# Tuning a minibinder against KhpA

KhpA is a small bacterial RNA-binding protein. The version here comes from Chloroflexota, and the sequence may cover just one domain. The binding site is a mostly helical surface that mixes hydrophobic side chains with charged ones, several of them arginines.

Target sequence: MRAFLEFIVRALLDDPSAVQIRELRRGPVIRYILKAPPGEMGRLIGREGHLAEAIRQVMRAAAPPHRKVDLRIEPLE

Starting minibinder, 89 residues: MRRYYFELVTSSGRRWRIVLERDGDEVSVRAEDGEELSRYLRSFAEGMVEVNVERRDEERKLEVALRARGPDGRVEELVFRLPLELLEQ

Backbone model:
């Protein structure tokens, strides 16, 4: 999962090295938190949130049937 | 070290081959013509309106089809098949 998110970040952002990717495991749920500079948030979210939702659909489709994955995109600070 | 390969194919016939390498917590991404790919993907993402994802367990792939509307109103499609192992790690 992390490698896929790294690909997205490197493909879409001007400064991918500024992005922090954290993984938090809470029972059946794995949460990924992408912290990006505020000026680059729009590139990860996309128009009307379409890109963020596409990333979530990929992650959910790859997860085992009884495991949930969650993606959050947050500004640095 | 593990390596993962996948290909991005556009409806116009353009193709990029991606190599992802993972060594512990370190991830590297390589693509031939990577700058051109990044510019294309940034433009595509700005117009993106639709995603379809299909899990193919027998092939151990996740098939992703993205559609984007360009500035001229035409819809472009980008398809790629991700190894499930890439996403399960």
């Amino acid at each position: 999962m992390r490698a896929f998110l790294e690909f997205i970040v490197r493909a879409l952002l001007d400064d991918p090295s500024a992005v922090q990717i954290r993984e938090l495991r809470r029972g059946p749920v794995i949460r990924y938190i992408l912290k990006a500079p505020p000026g680059e948030m729009g590139r990860l979210i996309g128009r009307e949130g379409h890109l963020a939702e596409a990333i979530r659909q990929v992650m959910r489709a790859a997860a085992p049937p009884h495991r949930k994955v969650d993606l959050r995109i947050e500004p640095l600070e | 070290m593990r390596r993962y390969y996948f290909e991005l194919v556009t409806s116009s016939g353009r193709r990029w081959r991606i190599v992802l390498e993972r060594d512990g917590d370190e991830v590297s991404v390589r693509a031939e013509d990577g700058e051109e790919l990044s510019r294309y993907l940034r433009s595509f993402a700005e117009g993106m309106v639709e995603v379809n994802v299909e899990r193919r367990d027998e092939e151990r792939k996740l098939e992703v089809a993205l559609r984007a509307r360009g500035p001229d109103g035409r819809v472009e499609e980008l398809v790629f098949r991700l190894p499930l192992e890439l996403l399960e790690q």

All structures and binding changes described here were computed, and none was measured at the bench. A script chose the mutations, and each candidate was built on and compared with the best design so far, called the parent.

## Candidate 1: V29I/E46D

The binder's Val29 rested against the target's Phe7 and Arg10, while Glu46 grazed target Arg47. With V29I/E46D, the predicted hold on the target was essentially unchanged, and the starting design stayed the parent. Ile29 kept the same partners, and Asp46 made a backbone hydrogen bond with Arg47. Both swaps conserved the side chain's character, which probably explains the tie.

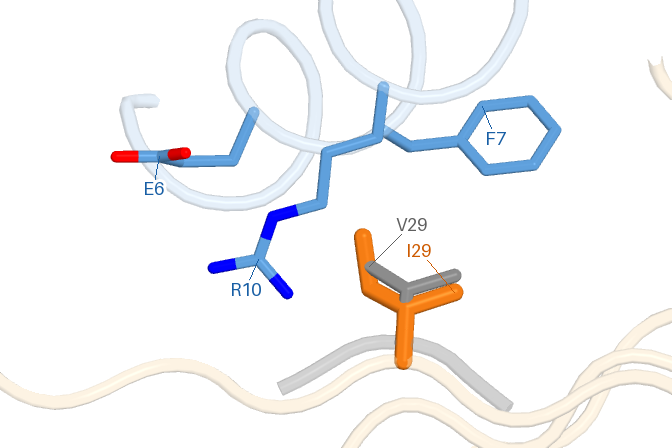
V29I beside target Glu6, Phe7 and Arg10, with the old side chain in gray, the new one in orange and target residues in blue. Only one of the repeated predictions is pictured each time, with dashes for its possible hydrogen bonds; a bond that most other predictions lack is treated as absent in the text.

## Candidate 2: S38N/G47Y/L62V

In the binder's first helix, Ser38 brushed target Arg10 and Ala11, and Gly47 had no stable partner. Leu62, on a strand, touched target Val58 and Ala61. The three mutations made the binder stickier in the model, and this became the parent.

Asn38 settled against target Ala11, Tyr47 against Arg47, and Val62 against Ala62. An aromatic ring is a good partner for arginine, and valine suits a strand, but no mutation could be credited individually.

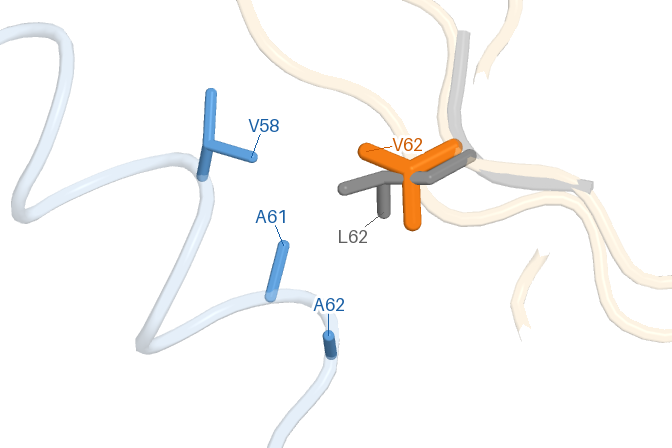
L62V near target Val58, Ala61 and Ala62.

## Candidate 3: M48L/R56N

Met48, in a binder loop, lay across target His50, Leu51 and Ala54, while Arg56 made no lasting contact. The computed verdict was neutral, so the parent stood. Leu48 kept His50 and Leu51 but no longer reached Ala54, and Asn56 stayed off the interface. A shorter hydrophobic side chain apparently sufficed at position 48.

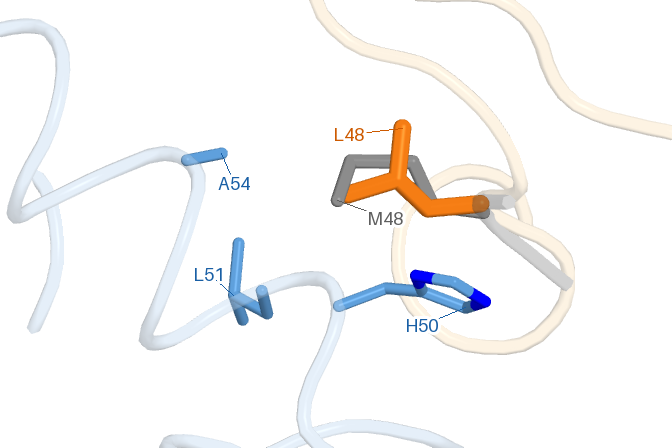
M48L with target His50, Leu51 and Ala54.

## Candidate 4: L82V/L86S

The binder's Leu82 touched target Phe4. Leu86, in its last helix, touched target Ala3 and shared a backbone hydrogen bond with Met1. The mutant roughly matched the parent in predicted binding and was not kept.

Val82 still reached Phe4, while Ser86 retained the old contacts and added packing and a backbone bond with Phe4. Elsewhere, binder Val27 lost its bond to target Arg10. Position 86 may work largely through its backbone.

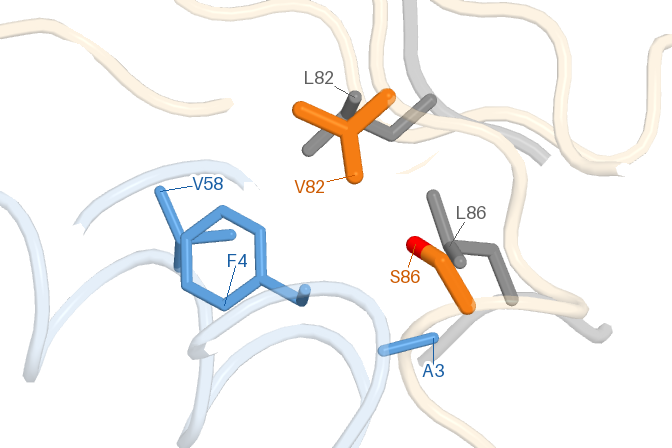
L86S and L82V near target Ala3, Phe4 and Val58.

## Candidate 5: F6G/R55Q

Phe6, on the binder's first strand, met target Phe7, and Arg55 hydrogen-bonded to the backbone of target Ala61 and Ala62. F6G/R55Q was predicted to be severely detrimental to binding and was dropped.

The model could not place this binder reliably, leaving no contacts to interpret. Glycine removes an aromatic ring and tends to destabilize strands, while glutamine lacks arginine's reach and charge. Either could have been responsible.

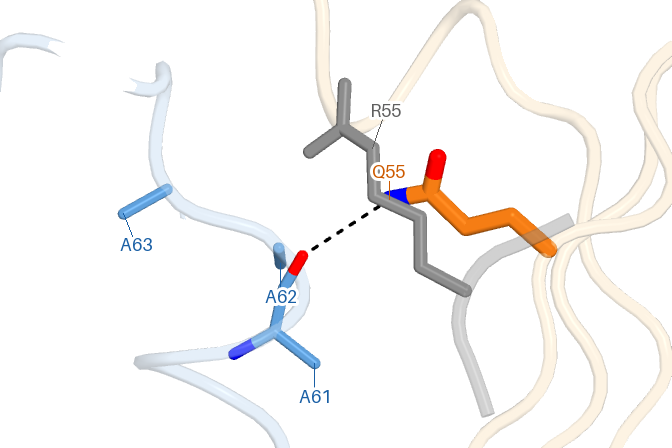
R55Q beside target Ala61, Ala62 and Ala63.

## Candidate 6: I18S/E88R

The binder's Ile18 also leaned on target Phe7, whereas Glu88 only skimmed Met1 and Ala62. The modelled hold loosened, and the parent was retained.

Ser18 lost contact with the target. Arg88 touched target Pro64 and bonded to the Ala62 backbone, but binder Arg55 lost its own bond there, and Leu86 lost its bond to Met1. The new hydrogen bond may simply have displaced an old one while Phe7 lost some cover.

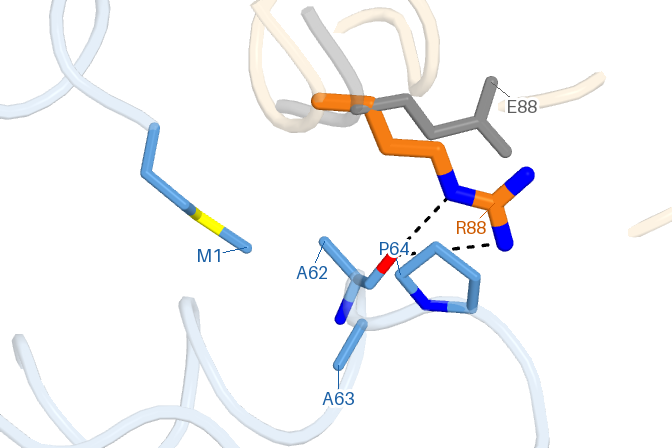
E88R with target Met1, Ala62, Ala63 and Pro64.

## Candidate 7: I18V/L86N/E88Q

These mutations replaced binder Ile18 at target Phe7, Leu86 at Met1 and Ala3, and the loosely engaged Glu88. They left the binder less sticky in the prediction and were discarded.

Val18 still touched Phe7, but Asn86 made only glancing contacts. Gln88 bonded to the target's Ala62 backbone, which binder Arg55 again released. As in the previous candidate, position 86 lost its bond to Met1, so these two lost bonds were plausible culprits.

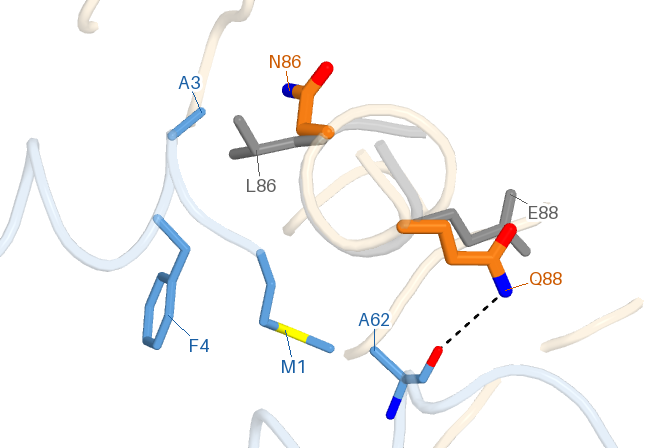
L86N and E88Q near target Met1, Ala3, Phe4 and Ala62.

## Candidate 8: V49E/F80M

Binder Val49 sat against target His50, and Phe80 had no steady partner on the target. The predicted verdict was favorable, making this the new parent.

Glu49 stayed against His50, and Met80 remained off the interface. Nearby, binder Ala45 gained contact with target Leu12, Glu46 made a backbone bond with Arg47, and Val51 met Gln57. An acid may suit this arginine-rich region, though Met80 could also have helped indirectly.

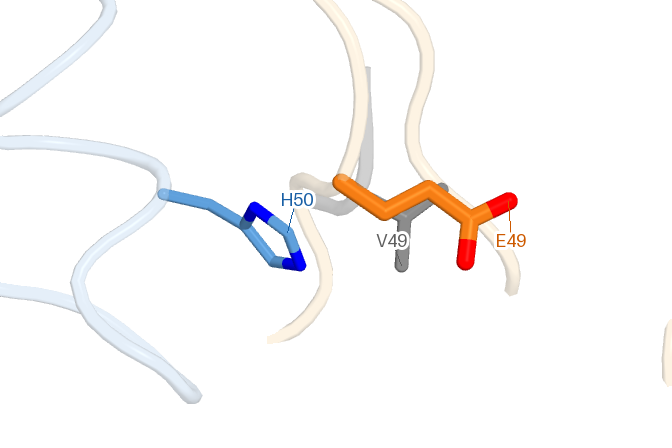
V49E next to target His50.

## Candidate 9: N38E/L82V

Binder Asn38 rested on target Ala11, and Leu82 on Phe4. This pair underperformed the parent in computed binding and was set aside. Glu38 only brushed target Arg10 and Ala11, forming no salt bridge, while Val82 kept Phe4. Since L82V had appeared in a neutral candidate, Glu38 was the likelier cause, although the parent had changed since then.

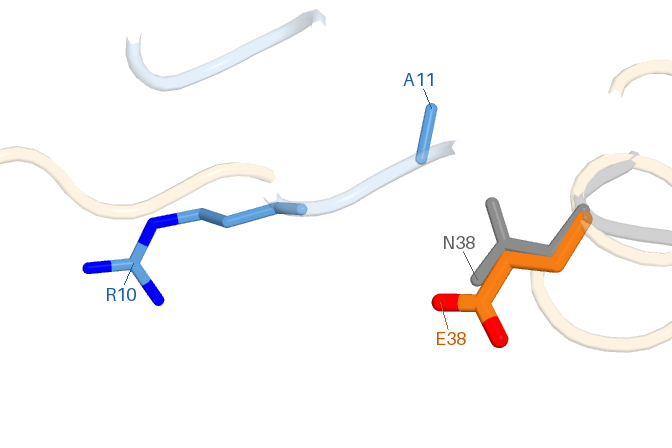
N38E near target Arg10 and Ala11.

## Candidate 10: A45S/L66F

The binder's Ala45 touched target Leu12, and Leu66 hardly reached Ala54. The mutations were predicted to be neutral for binding and were not carried forward. Ser45 kept Leu12 and the larger Phe66 engaged Ala54, but the binder lost some packing at target Met1, Ala3 and Phe7. Gains and losses may have cancelled.

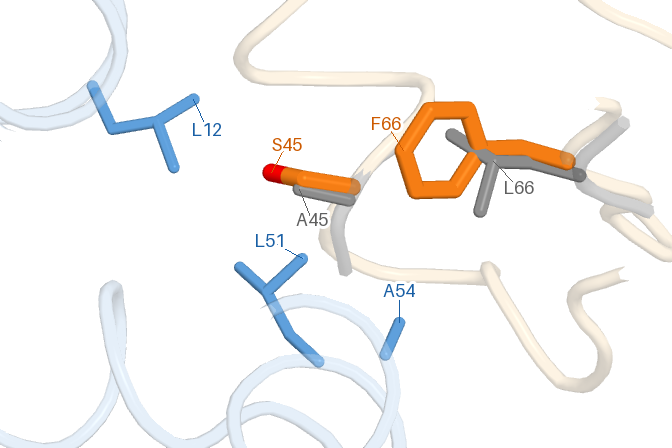
A45S and L66F with target Leu12, Leu51 and Ala54.

## Candidate 11: Y47L/E49D

Binder Tyr47 lay against target Arg47, and Glu49 against His50. The expected grip stayed about the same, as did the parent. Leu47 made a backbone bond with Arg47, while Asp49 kept His50 and added a salt bridge to Arg47. Binder Glu46 lost its bond to that arginine, suggesting that the contacts had merely been redistributed.

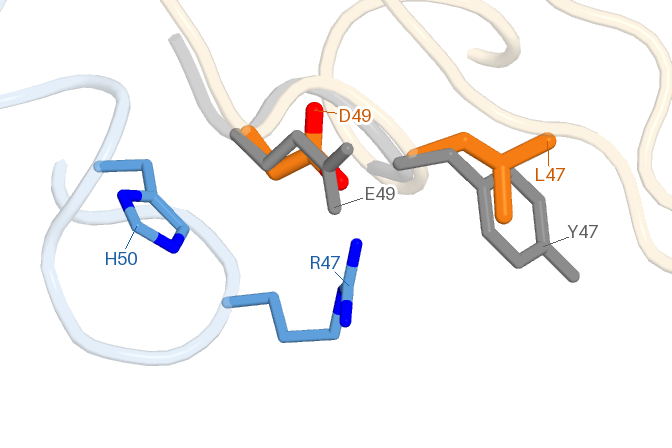
E49D and Y47L beside target Arg47 and His50.

## Candidate 12: R22Q/L87Y/E88N

Binder Arg22 sat close to the like-charged target Arg2. Leu87 nestled among target Met1, Phe4, Val58 and Ala62, with a backbone bond to Met1, and Glu88 was peripheral. The modelled binder became far less sticky and was rejected.

Gln22 largely withdrew from Arg2, Tyr87 kept leucine's partners, and Asn88 touched target Pro64. Binder Glu46 and Tyr47 lost contacts with target Arg47. Tyrosine may have been too bulky for the hydrophobic patch, but the contacts did not explain so large a drop.

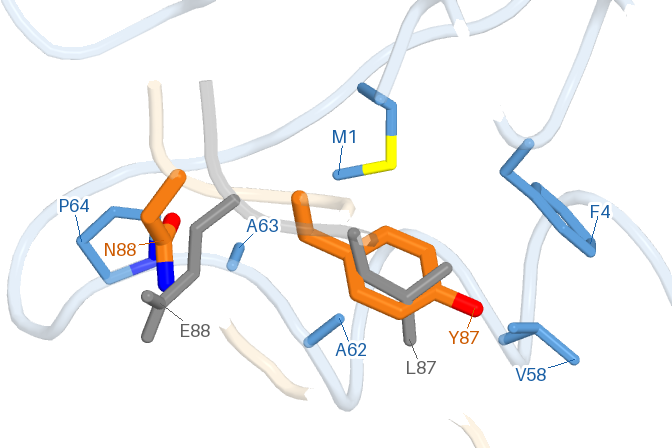
L87Y and E88N among target Met1, Phe4, Val58, Ala62, Ala63 and Pro64.

## Candidate 13: R22V/S28R

Binder Arg22 still faced target Arg2, while Ser28 had no persistent contact. Here the computed verdict was positive, and the candidate became the parent.

Val22 just grazed target Ala3, and Arg28 did not engage the target. Relief of charge repulsion was a plausible reason, though Arg28's role could not be separated. Gln22 had also removed that charge, so any benefit there must have been outweighed by other effects.

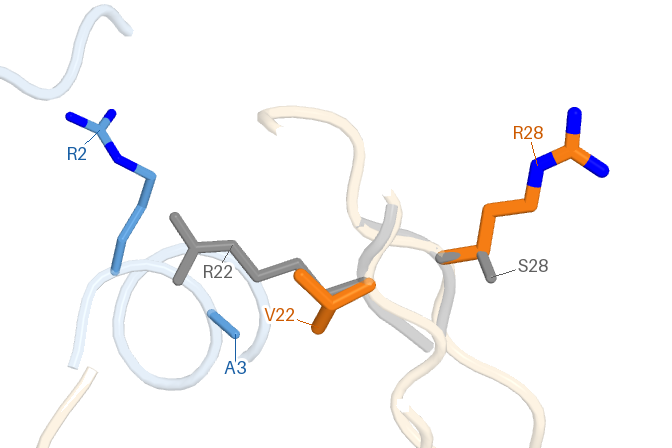
R22V and S28R with target Arg2 and Ala3.

## Candidate 14: F6L/R42W/Q89V

Binder Phe6 touched target Phe7, and Gln89 shared a backbone bond with Met1. Arg42 bonded to the backbone of target Leu12 and Leu13 and formed a salt bridge with Asp14, despite lying near Arg43. The mutant fell short of the parent in predicted binding and was not kept.

Leu6 retained Phe7, and Val89 found target Arg25, Ile30 and Tyr32. Trp42 contacted Leu12 and Arg43 but gave up arginine's salt bridge and original hydrogen bonds. The new contacts probably could not replace that polar anchor.

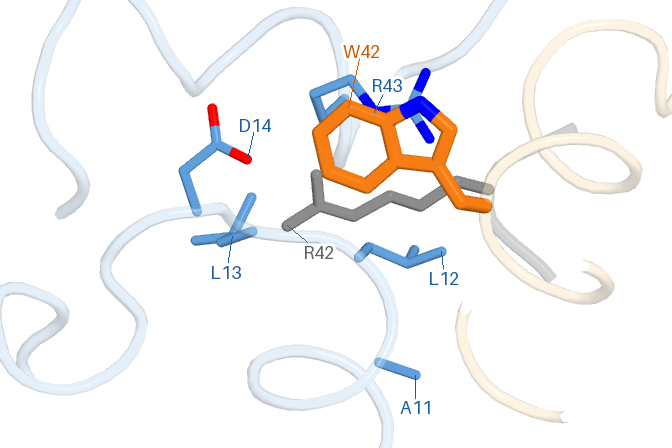
R42W near target Ala11, Leu12, Leu13, Asp14 and Arg43.

## Candidate 15: L82F/L86I

Binder Leu82 touched target Phe4, while Leu86 touched Ala3 and Phe4 and bonded to Met1. The changes were predicted to harm binding, so the parent remained. Ile86 kept its partners, Phe82 extended to target Phe7, and binder Met80 also reached Phe7. These added contacts offered no explanation, though crowding or isoleucine's poorer fit in a helix might have mattered.

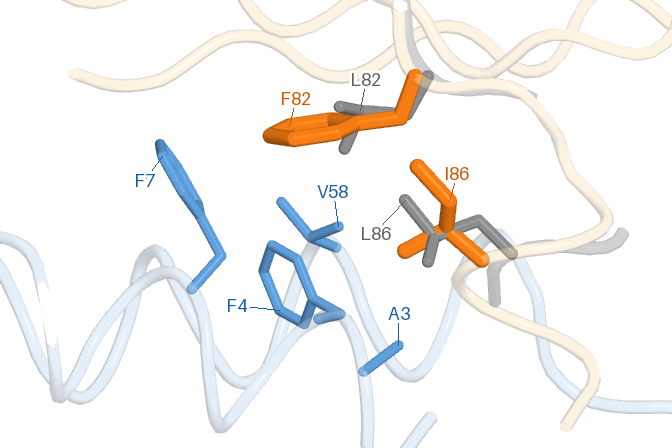
L86I and L82F with target Ala3, Phe4, Phe7 and Val58.

## Candidate 16: L20A/V27I/E49K

Binder Leu20 covered target Ala3 and Phe7. Val27 touched Ala3 and Glu6 and made a backbone bond with Arg10, while Glu49 met His50. The computed hold weakened, and the mutations were dropped.

Ala20 no longer reached the target, Ile27 gained Arg2 but lost the Arg10 bond, and Lys49 stayed at His50. Binder Leu86 also lost its bond to Met1. Thinner hydrophobic cover and a positive charge near target Arg47 could both have contributed.

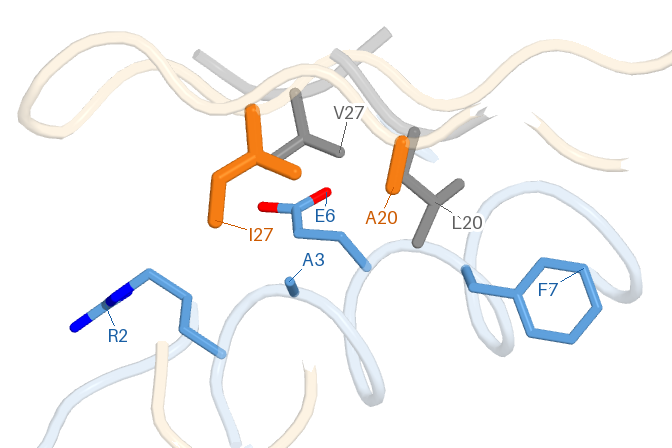
V27I and L20A beside target Arg2, Ala3, Glu6 and Phe7.

## Candidate 17: Y47H/V51F

Binder Tyr47 rested on target Arg47, and Val51 on Ala54 and Gln57. The prediction made this mutant no more or less sticky, leaving the parent in place. His47 lost steady contact, while Phe51 kept valine's partners and added target Glu53. Binder Met48 and Glu49 gained backbone bonds with His50, so these gains may have offset the missing tyrosine.

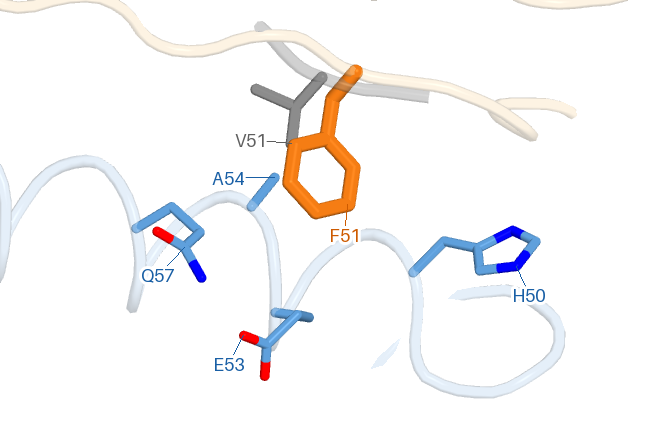
V51F with target His50, Glu53, Ala54 and Gln57.

## Candidate 18: V53E/L86P

Binder Val53 sat against target Gln57 and Val58, and Leu86 against Ala3 and Phe4, with its backbone bonded to Met1. The predicted verdict was strongly unfavorable, and the candidate was abandoned.

No trustworthy binding arrangement emerged. Glu53 would put a charge against a hydrophobic surface, while Pro86 lacks a backbone NH and could distort its helix. Either might have been enough.

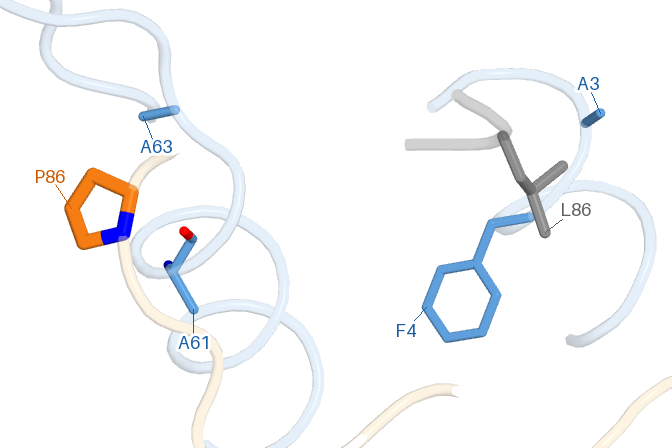
L86P laid onto the parent's pose, near target Ala3, Phe4, Ala61 and Ala63.

## Candidate 19: E49P/E88D

Binder Glu49 touched target His50, while Glu88 lightly brushed Met1 and Ala62. This binder trailed the parent by a wide margin in predicted binding and was not adopted.

Asp88 remained peripheral, but Pro49 lost contact with the target. Binder Ala45 and Met48 also let go of target Leu12 and Leu51, respectively. Proline probably distorted the junction between loop and strand, although Asp88 could not be cleared.

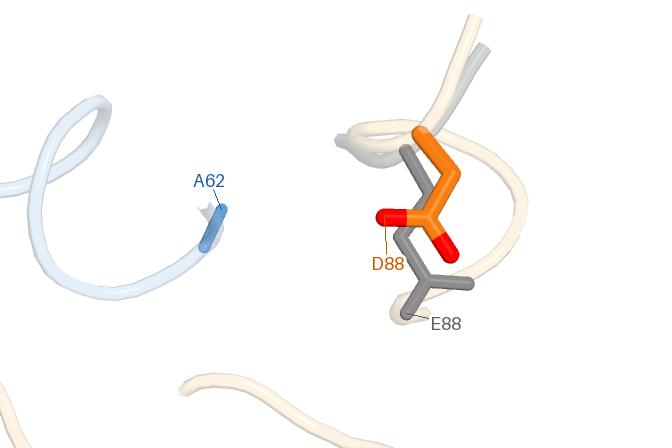
E88D beside target Ala62.

## The resulting design

Candidate 13 was the best overall, combining S38N/G47Y/L62V, V49E/F80M and R22V/S28R. It was predicted to bind far better than the starting design, with a confidently modelled interface.

Final sequence: MRRYYFELVTSSGRRWRIVLEVDGDEVRVRAEDGEELNRYLRSFAEYMEEVNVERRDEERKVEVALRARGPDGRVEELVMRLPLELLEQ

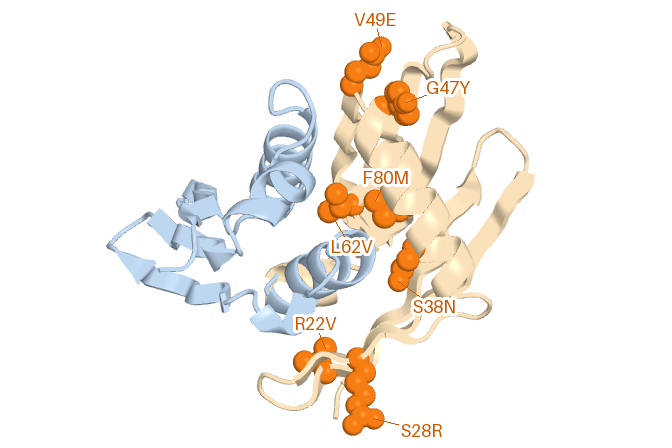
The whole final complex, with the target in pale blue, the binder in pale orange and side chains that differ from the start as orange spheres.

## What KhpA wants from a binder

The predictions favored hydrophobic cover over two target patches. Binder Phe6, Ile18, Leu20 and Val29 surrounded target Phe7, while Val53, Val64, Leu82 and Leu87 covered Phe4 and Val58. Mutations always came in groups, so preferences at individual positions remain inferences.

Polar anchors framed this core. The models favored keeping binder Arg42 for target Asp14 and the neighboring backbone, Arg55 for the Ala61 backbone, and a C-terminal backbone able to bond with Met1. They also leaned toward Asn38 against target Ala11, an acid at binder position 49 near target Arg47 and His50, and an uncharged valine at position 22 near Arg2. Binder positions 47, 48 and 51 appeared more forgiving.

The predictions argued against tiny side chains around target Phe7, a charge at binder position 53, proline at 49 or 86, and larger aromatics at 82 or 87. Every candidate that replaced binder Glu88 also fared worse, despite its light contact. Extra contacts alone did not improve predicted binding, especially when they came at the expense of existing anchors.